The target, a CobQ/CobB/MinD/ParA nucleotide binding domain-containing protein from Bacillota: MVRLVGRCFYPDKRINIFVGPLGSGKTELAINTALVLAEKVPVALVDLDVINPYYRVRRVKAELAARGMNVVCPPGNMSLADVPALPPAITAVLARDDLREVFDVGGDDIGARVLGRFRPFLPAEQYAVFFVVNTCRPQVATLTDIHRMVDRVERAARVRIDYLVNNTNLGLETEAATVIAGRRMLDSVVRARGVPLAFTGVRPEIAEAVRALDPVTPVLPLKLFMRPPWE

The starting binder, a nanobody: DVQLVESGGGLVQPGGSLRLSCAASGDIFSIDEMGWYRQAPGKQRELVATITSAGNINYADSVKGRFTISRDNAKNTVYLQMNSLRPEDTAVYYCNADVILPDGWTADYWGQGTLVTVSS

In silico complex, binder last:
């Protein structure tokens, strides 16, 4: 007999850092994680994606503000050379013990270097790094590609990842079997690197089907914020 | 650092008026959007009104025609004139500002809130 066993994803660290390659969907997961936290505590959502202006948190800032979120964003056309070691806005957020924090790091190794500049100022034992993977994307289509991308991000950001996140999807066409195939690929990465899978992000319509097929991994049904403007 | 300070809250009878103000101070390059939000006991915070530095205004449907938002860009101050107040307008009113800092970063700042009570 198979029973649906749902787990709620709720991060336990004060600072929660989302990294991953371009197109992994990490920004959507960062926003959804911030929303989960904001139900219980004050939250800061920090956009460290200094290079990619198209799908930035700032585009949904008014909706997040209506939920009382503290949103921090970089300038629209900043180069890596212009990023200070610790911007005052980041210092202010990190100094507030009453805030839970979610960092959305840029999707390439340039964006990861921004995190690397802030790494020495992150409080020990108070942060977790989530590596987001969409196995349907060409950059992470194979185990070799995933390992290579994790290595690049860890080197550029000067951190070790603490968790993998399964965001395998084909948008609205995603079926539960697609998600489970991605999970199985990530199982090999989990074993090889000793890094657990924290949760699976899915569109709400298939969340129960995914829970039935994977009763162990927490499932986060996603509210979609990063839609193209024409939708 | 940046601070937002609200003032002007209080007790008023239905049909009455109040004027809220909120001044932003600190290390500010400019402020793009300022606004008022409110939170009644047991409810989620909701938008009341926003105004951009260019003067573009947005109101919640529930306050259109009764509330007027304005700002003084030179003083980094936003105002909310609240007329024809109703008991359902009772809430803590929070000021929000989308601040551009001298290094070009932006951050949302919130005031501590000012209580508005509308009762007979």

The site centered on the target strand N70 to C73, flanked by a helix bearing K61, A65 and A66 and by a nonpolar patch that included P74, P75, P87, A89 and I90. The binder's CDR3 paired with the strand through the backbones of T106 and D108, set W105 and L101 against the patch, and formed salt bridges from D98 and D108 to target K61. Framework residues Y37, R45 and W110 covered target A65, A66 and G68. Numbering is sequential along each chain. All structures were predicted, and every binding outcome was computed from them rather than measured.

With N56R, L101Y and T106Q together, predicted affinity rose sharply, and this mutant became the parent. Where L101 had touched target A89, Y101 also covered P88, plausibly because a flat ring stacks well on proline. Q106 kept the backbone hydrogen bond to target C73 but lost threonine's hydrogen bond to K61. Binder position 56, in CDR2, made no steady contact before or after. Binder A107 settled on target V72, while D108 stopped packing against target K61. No single edit could be credited.

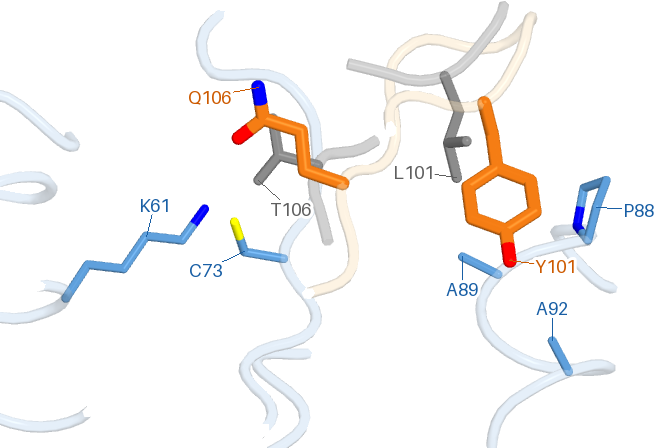
T106Q and L101Y near target K61, C73, P88 and A89, with old side chains gray, new ones orange and target residues blue. The close-ups each come from a single predicted structure, whose polar contacts are dashed; the text goes by what most predictions agree on, which may be fewer bonds.

Y101I was predicted to bind far worse. Without the ring that had rested on target P88 and A89, the complex could not be modelled reliably. A shorter, beta-branched side chain probably could not cover the same surface.

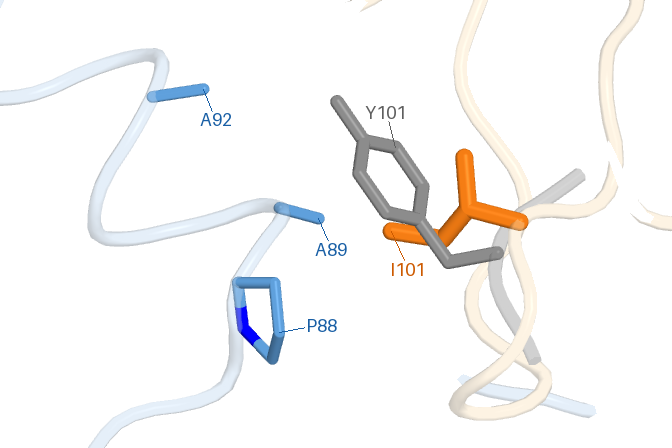
Y101I beside target P88, A89 and A92.

The CDR3 combination Y101E, Q106F and Y109W was computed to be strongly unfavorable, and no dependable pose emerged. Placing a charge against nonpolar target P88 and A89 was one likely cost. The effects at 106, on the paired strand, and at 109, which had only grazed target N70, A92 and R96, could not be separated from it.

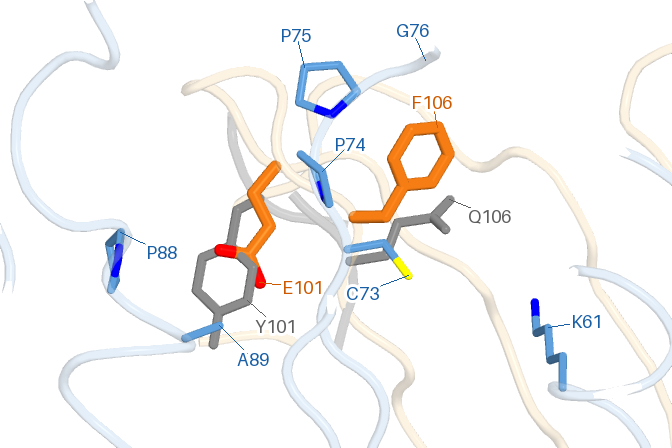
Q106F and Y101E with target K61, C73, P88 and A89.

Predicted affinity fell steeply with G104Y. This CDR3 glycine had brushed target P74 and P75. Tyrosine packed against P75, but binder A107 lost its contact with target V72. Glycine may permit a turn that other residues strain.

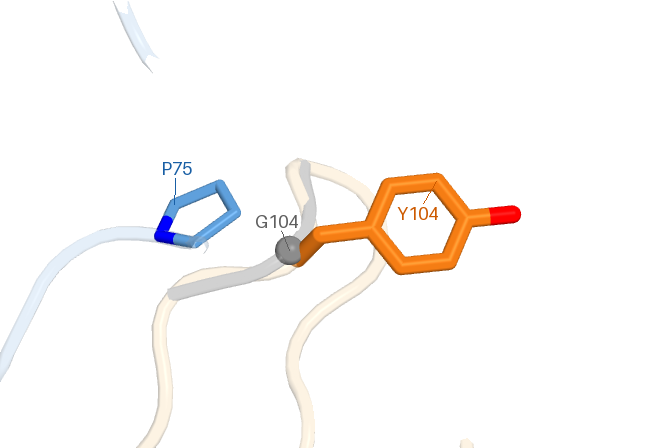
G104Y next to target P75.

A107V was predicted to be harmless but brought no clear gain, and it was not kept. Valine held alanine's contact with target V72 and reached A89, while binder W110 gained target N70. The contacts did not explain why the added packing earned nothing.

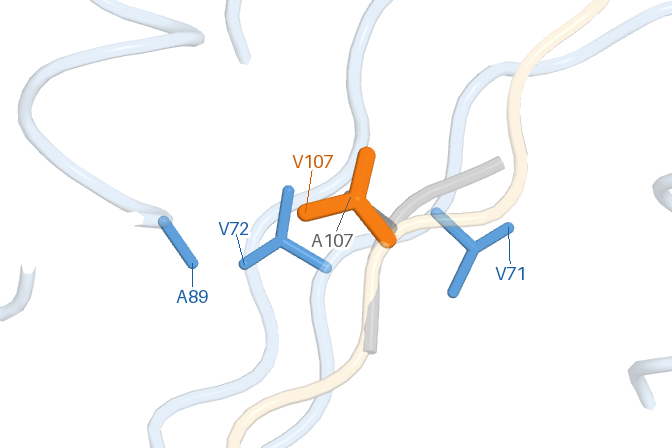
A107V with target V71, V72 and A89.

For D98Y with D103F, both in CDR3, predicted affinity was much lower. Y98 gave up the salt bridge to target K61, and F103 leaned on target P84 where aspartate had only skimmed the proline-rich surface. The framework gained contacts with target A66 and N70, but binder Y37 lost target A65 and W105 lost target V72. Either edit could have unsettled the fit.

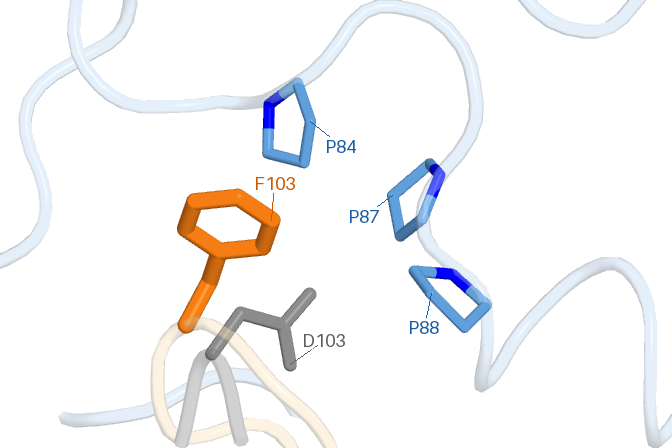
D103F near target P84, P87 and P88.

Y101T was predicted to be very harmful, leaving no trustworthy model of the complex. Threonine retains a hydroxyl but has no ring to lay over target P88 and A89. Together with the isoleucine result, this suggested that tyrosine's broad face and reach were what mattered.

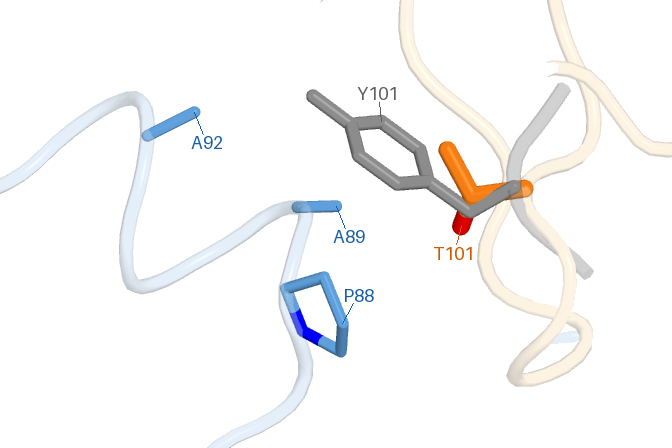
Y101T beside target P88, A89 and A92.

G104E lowered predicted affinity, though less severely than tyrosine had. Glutamate also turned glycine's light touch on target P75 into packing. That two such different side chains both cost something pointed to a need for glycine's flexibility or small size.

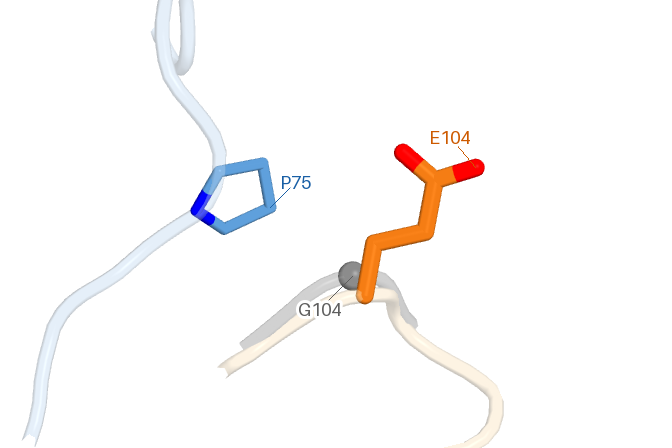
G104E next to target P75.

The mutant carrying Q106Y and Y109K was predicted to bind better and became the parent. Y106 preserved the backbone hydrogen bond to target C73 and now packed against that residue too, so the ring may have reinforced the strand pairing. K109 stayed peripheral, just grazing target A92, and binder A107 loosened from target V72. The contacts pointed toward Y106, but neither edit was tested alone.

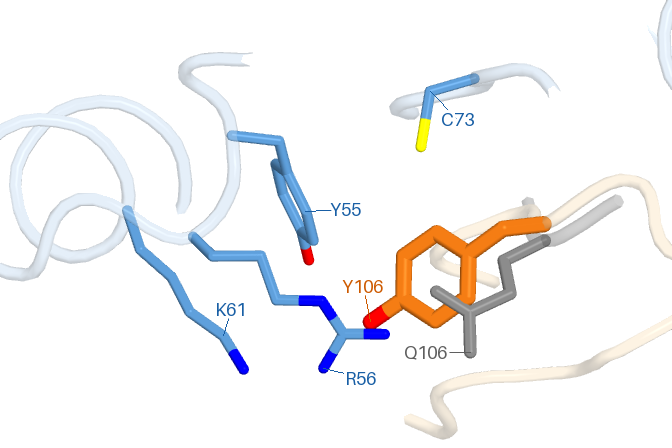
Q106Y among target Y55, R56, K61 and C73.

F29S, Y101S and Y106S together were computed to be highly unfavorable, and the binder could not be placed with confidence. F29, in CDR1, had made no steady target contact, whereas the tyrosines had covered target P88, A89 and C73. Shrinking both rings to serine was the likelier cause, although an effect on CDR1 structure remained possible.

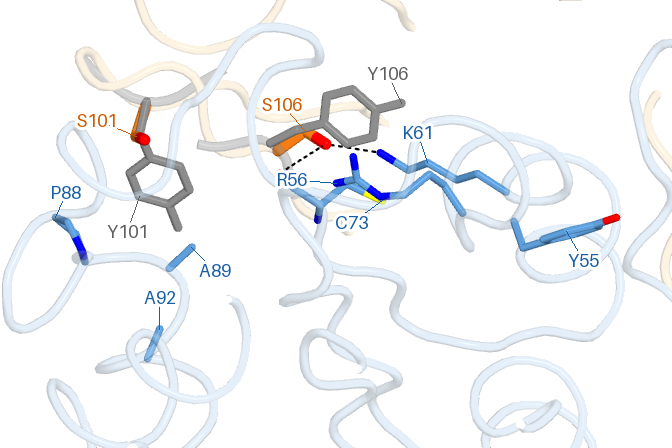
Y106S and Y101S with target K61, C73, P88 and A89.

With D103W, predicted affinity fell a long way, and the pose became uncertain. Aspartate had made only glancing contact with target P75, P84, P87 and P88. Although prolines often welcome aromatic partners, tryptophan may have been too bulky here, or the loop may have relied on aspartate for its shape.

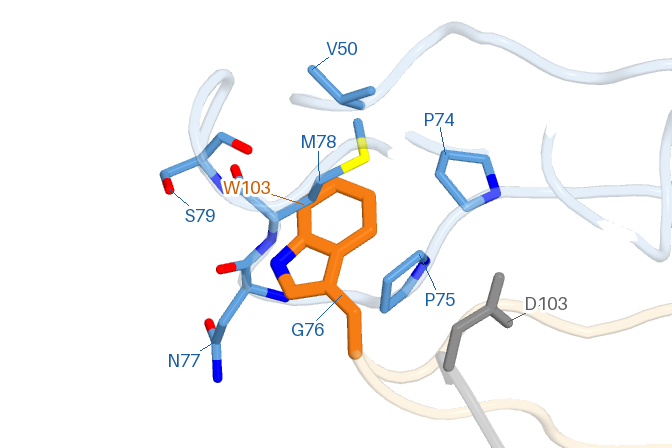
D103W laid onto the parent's pose, near target P74, P75 and M78.

The mutant combining E33Q, Y106F and A107V was predicted to bind much worse. In CDR1, Q33 lost the salt bridge that E33 had made with target K61. F106 kept both interactions with target C73 and added R58, while V107 packed against target V72 and A89. Since A107V had been neutral in an earlier parent, suspicion fell on the lost charge at 33 or the lost hydroxyl at 106.

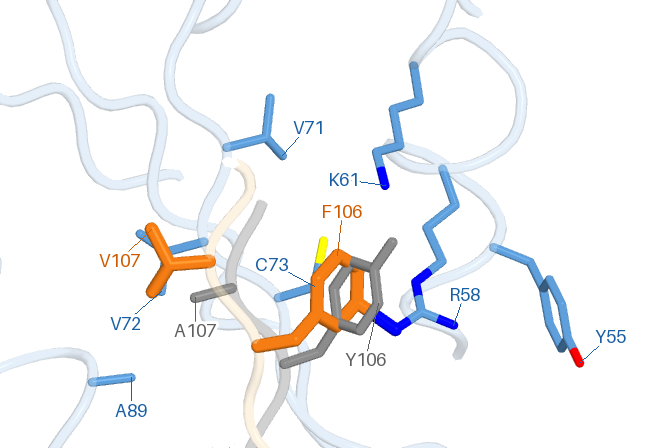
Y106F and A107V with target R58, V72, C73 and A89.

Pairing D103F with A107I gave far lower predicted affinity and no reliable structure. Both original residues had touched the target lightly, D103 at the prolines and A107 at V71 and V72. The result echoed the other aromatic edits at 103, but isoleucine's share was unknown.

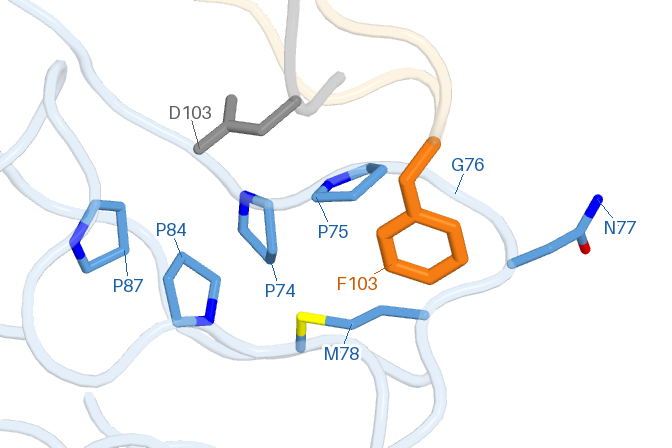
D103F laid onto the parent's pose, near target P75, M78, P84 and P87.

E33D left predicted affinity essentially unchanged and was not carried forward. The shorter acid no longer reached target K61, while binder D98 gained a salt bridge with target R58. Either the E33 bridge was dispensable or the new pairing made up for it.

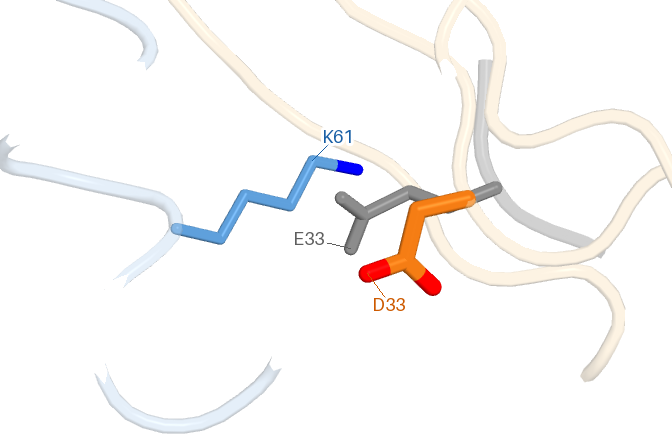
E33D and target K61.

A107F was predicted to be helpful, and this mutant became the parent. Alanine had scarcely met target V71 and V72, whereas phenylalanine packed against V72, A92 and V93. The ring apparently spanned a hydrophobic surface from strand to helix, reaching farther than valine had. Binder W105 gained target A89, and W110 gained a backbone hydrogen bond to target N70. The predicted gain came even though binder D98 lost its salt bridge to target K61 and K109 drew close to the like charge of target R96.

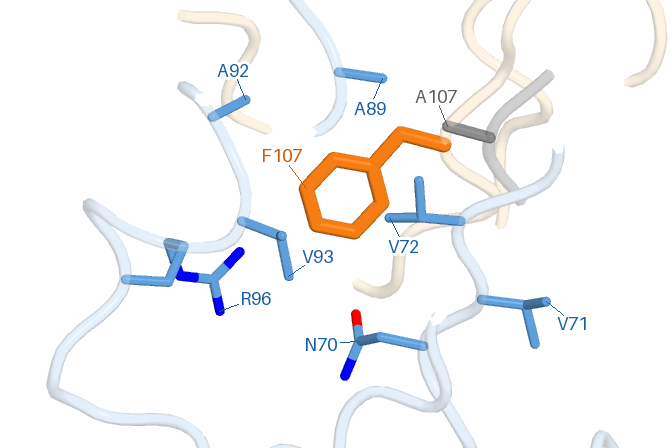
A107F among target V72, A89, A92 and V93.

Y101D with Y106F was computed to be very unfavorable, yielding no credible pose. Y101 had covered target P88 and A89, and Y106 had lain against target R56 and C73. A small charged residue at 101 seemed the main liability, given the earlier losses there, though removing the hydroxyl at 106 may have contributed.

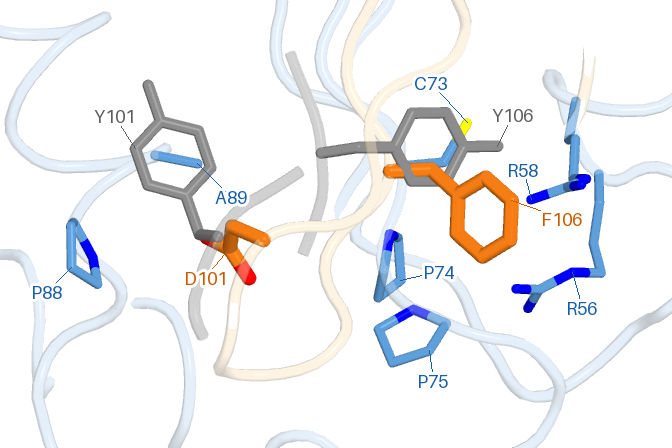
Y106F and Y101D with target R56, C73, P88 and A89.

The best design, predicted to bind far better than the start and with a confidently modelled interface, carried N56R, L101Y, T106Y, A107F and Y109K: DVQLVESGGGLVQPGGSLRLSCAASGDIFSIDEMGWYRQAPGKQRELVATITSAGRINYADSVKGRFTISRDNAKNTVYLQMNSLRPEDTAVYYCNADVIYPDGWYFDKWGQGTLVTVSS

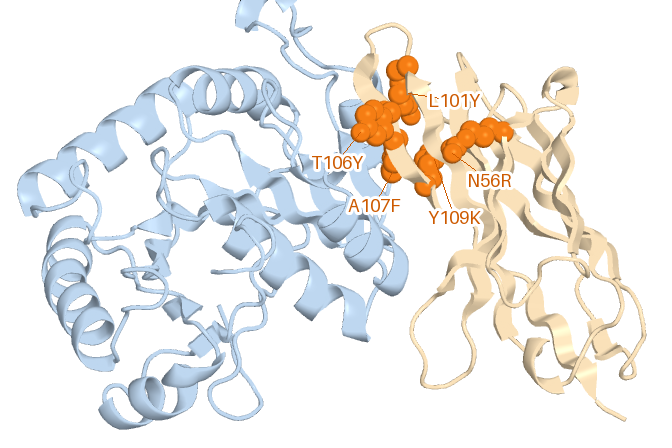
The final complex, with the target pale blue, the binder pale orange and side chains that differ from the start as orange spheres.

The predictions favored a CDR3 that paired its backbone at 106 and 108 with target C73 and V71, and surrounded that pairing with aromatic side chains. Binder Y101 covered target P88 and A89, Y106 lay on target R56 and C73, and F107 joined target V72 to A92 and V93. Binder W105 occupied the nonpolar patch, and framework Y37, Q44, R45 and W110 covered the target between A65 and N70, although none of these was varied. Evidence for binder R56 and K109 was weak, since neither was tested alone or made a clearly favorable contact.

The predictions argued against small, beta-branched or acidic residues at 101, large aromatics at 103, and replacing G104. Individual salt bridges to target K61 could be lost, but mutants that removed the acid at 33 or 98 alongside other edits had much lower predicted affinity, so keeping both was the cautious choice.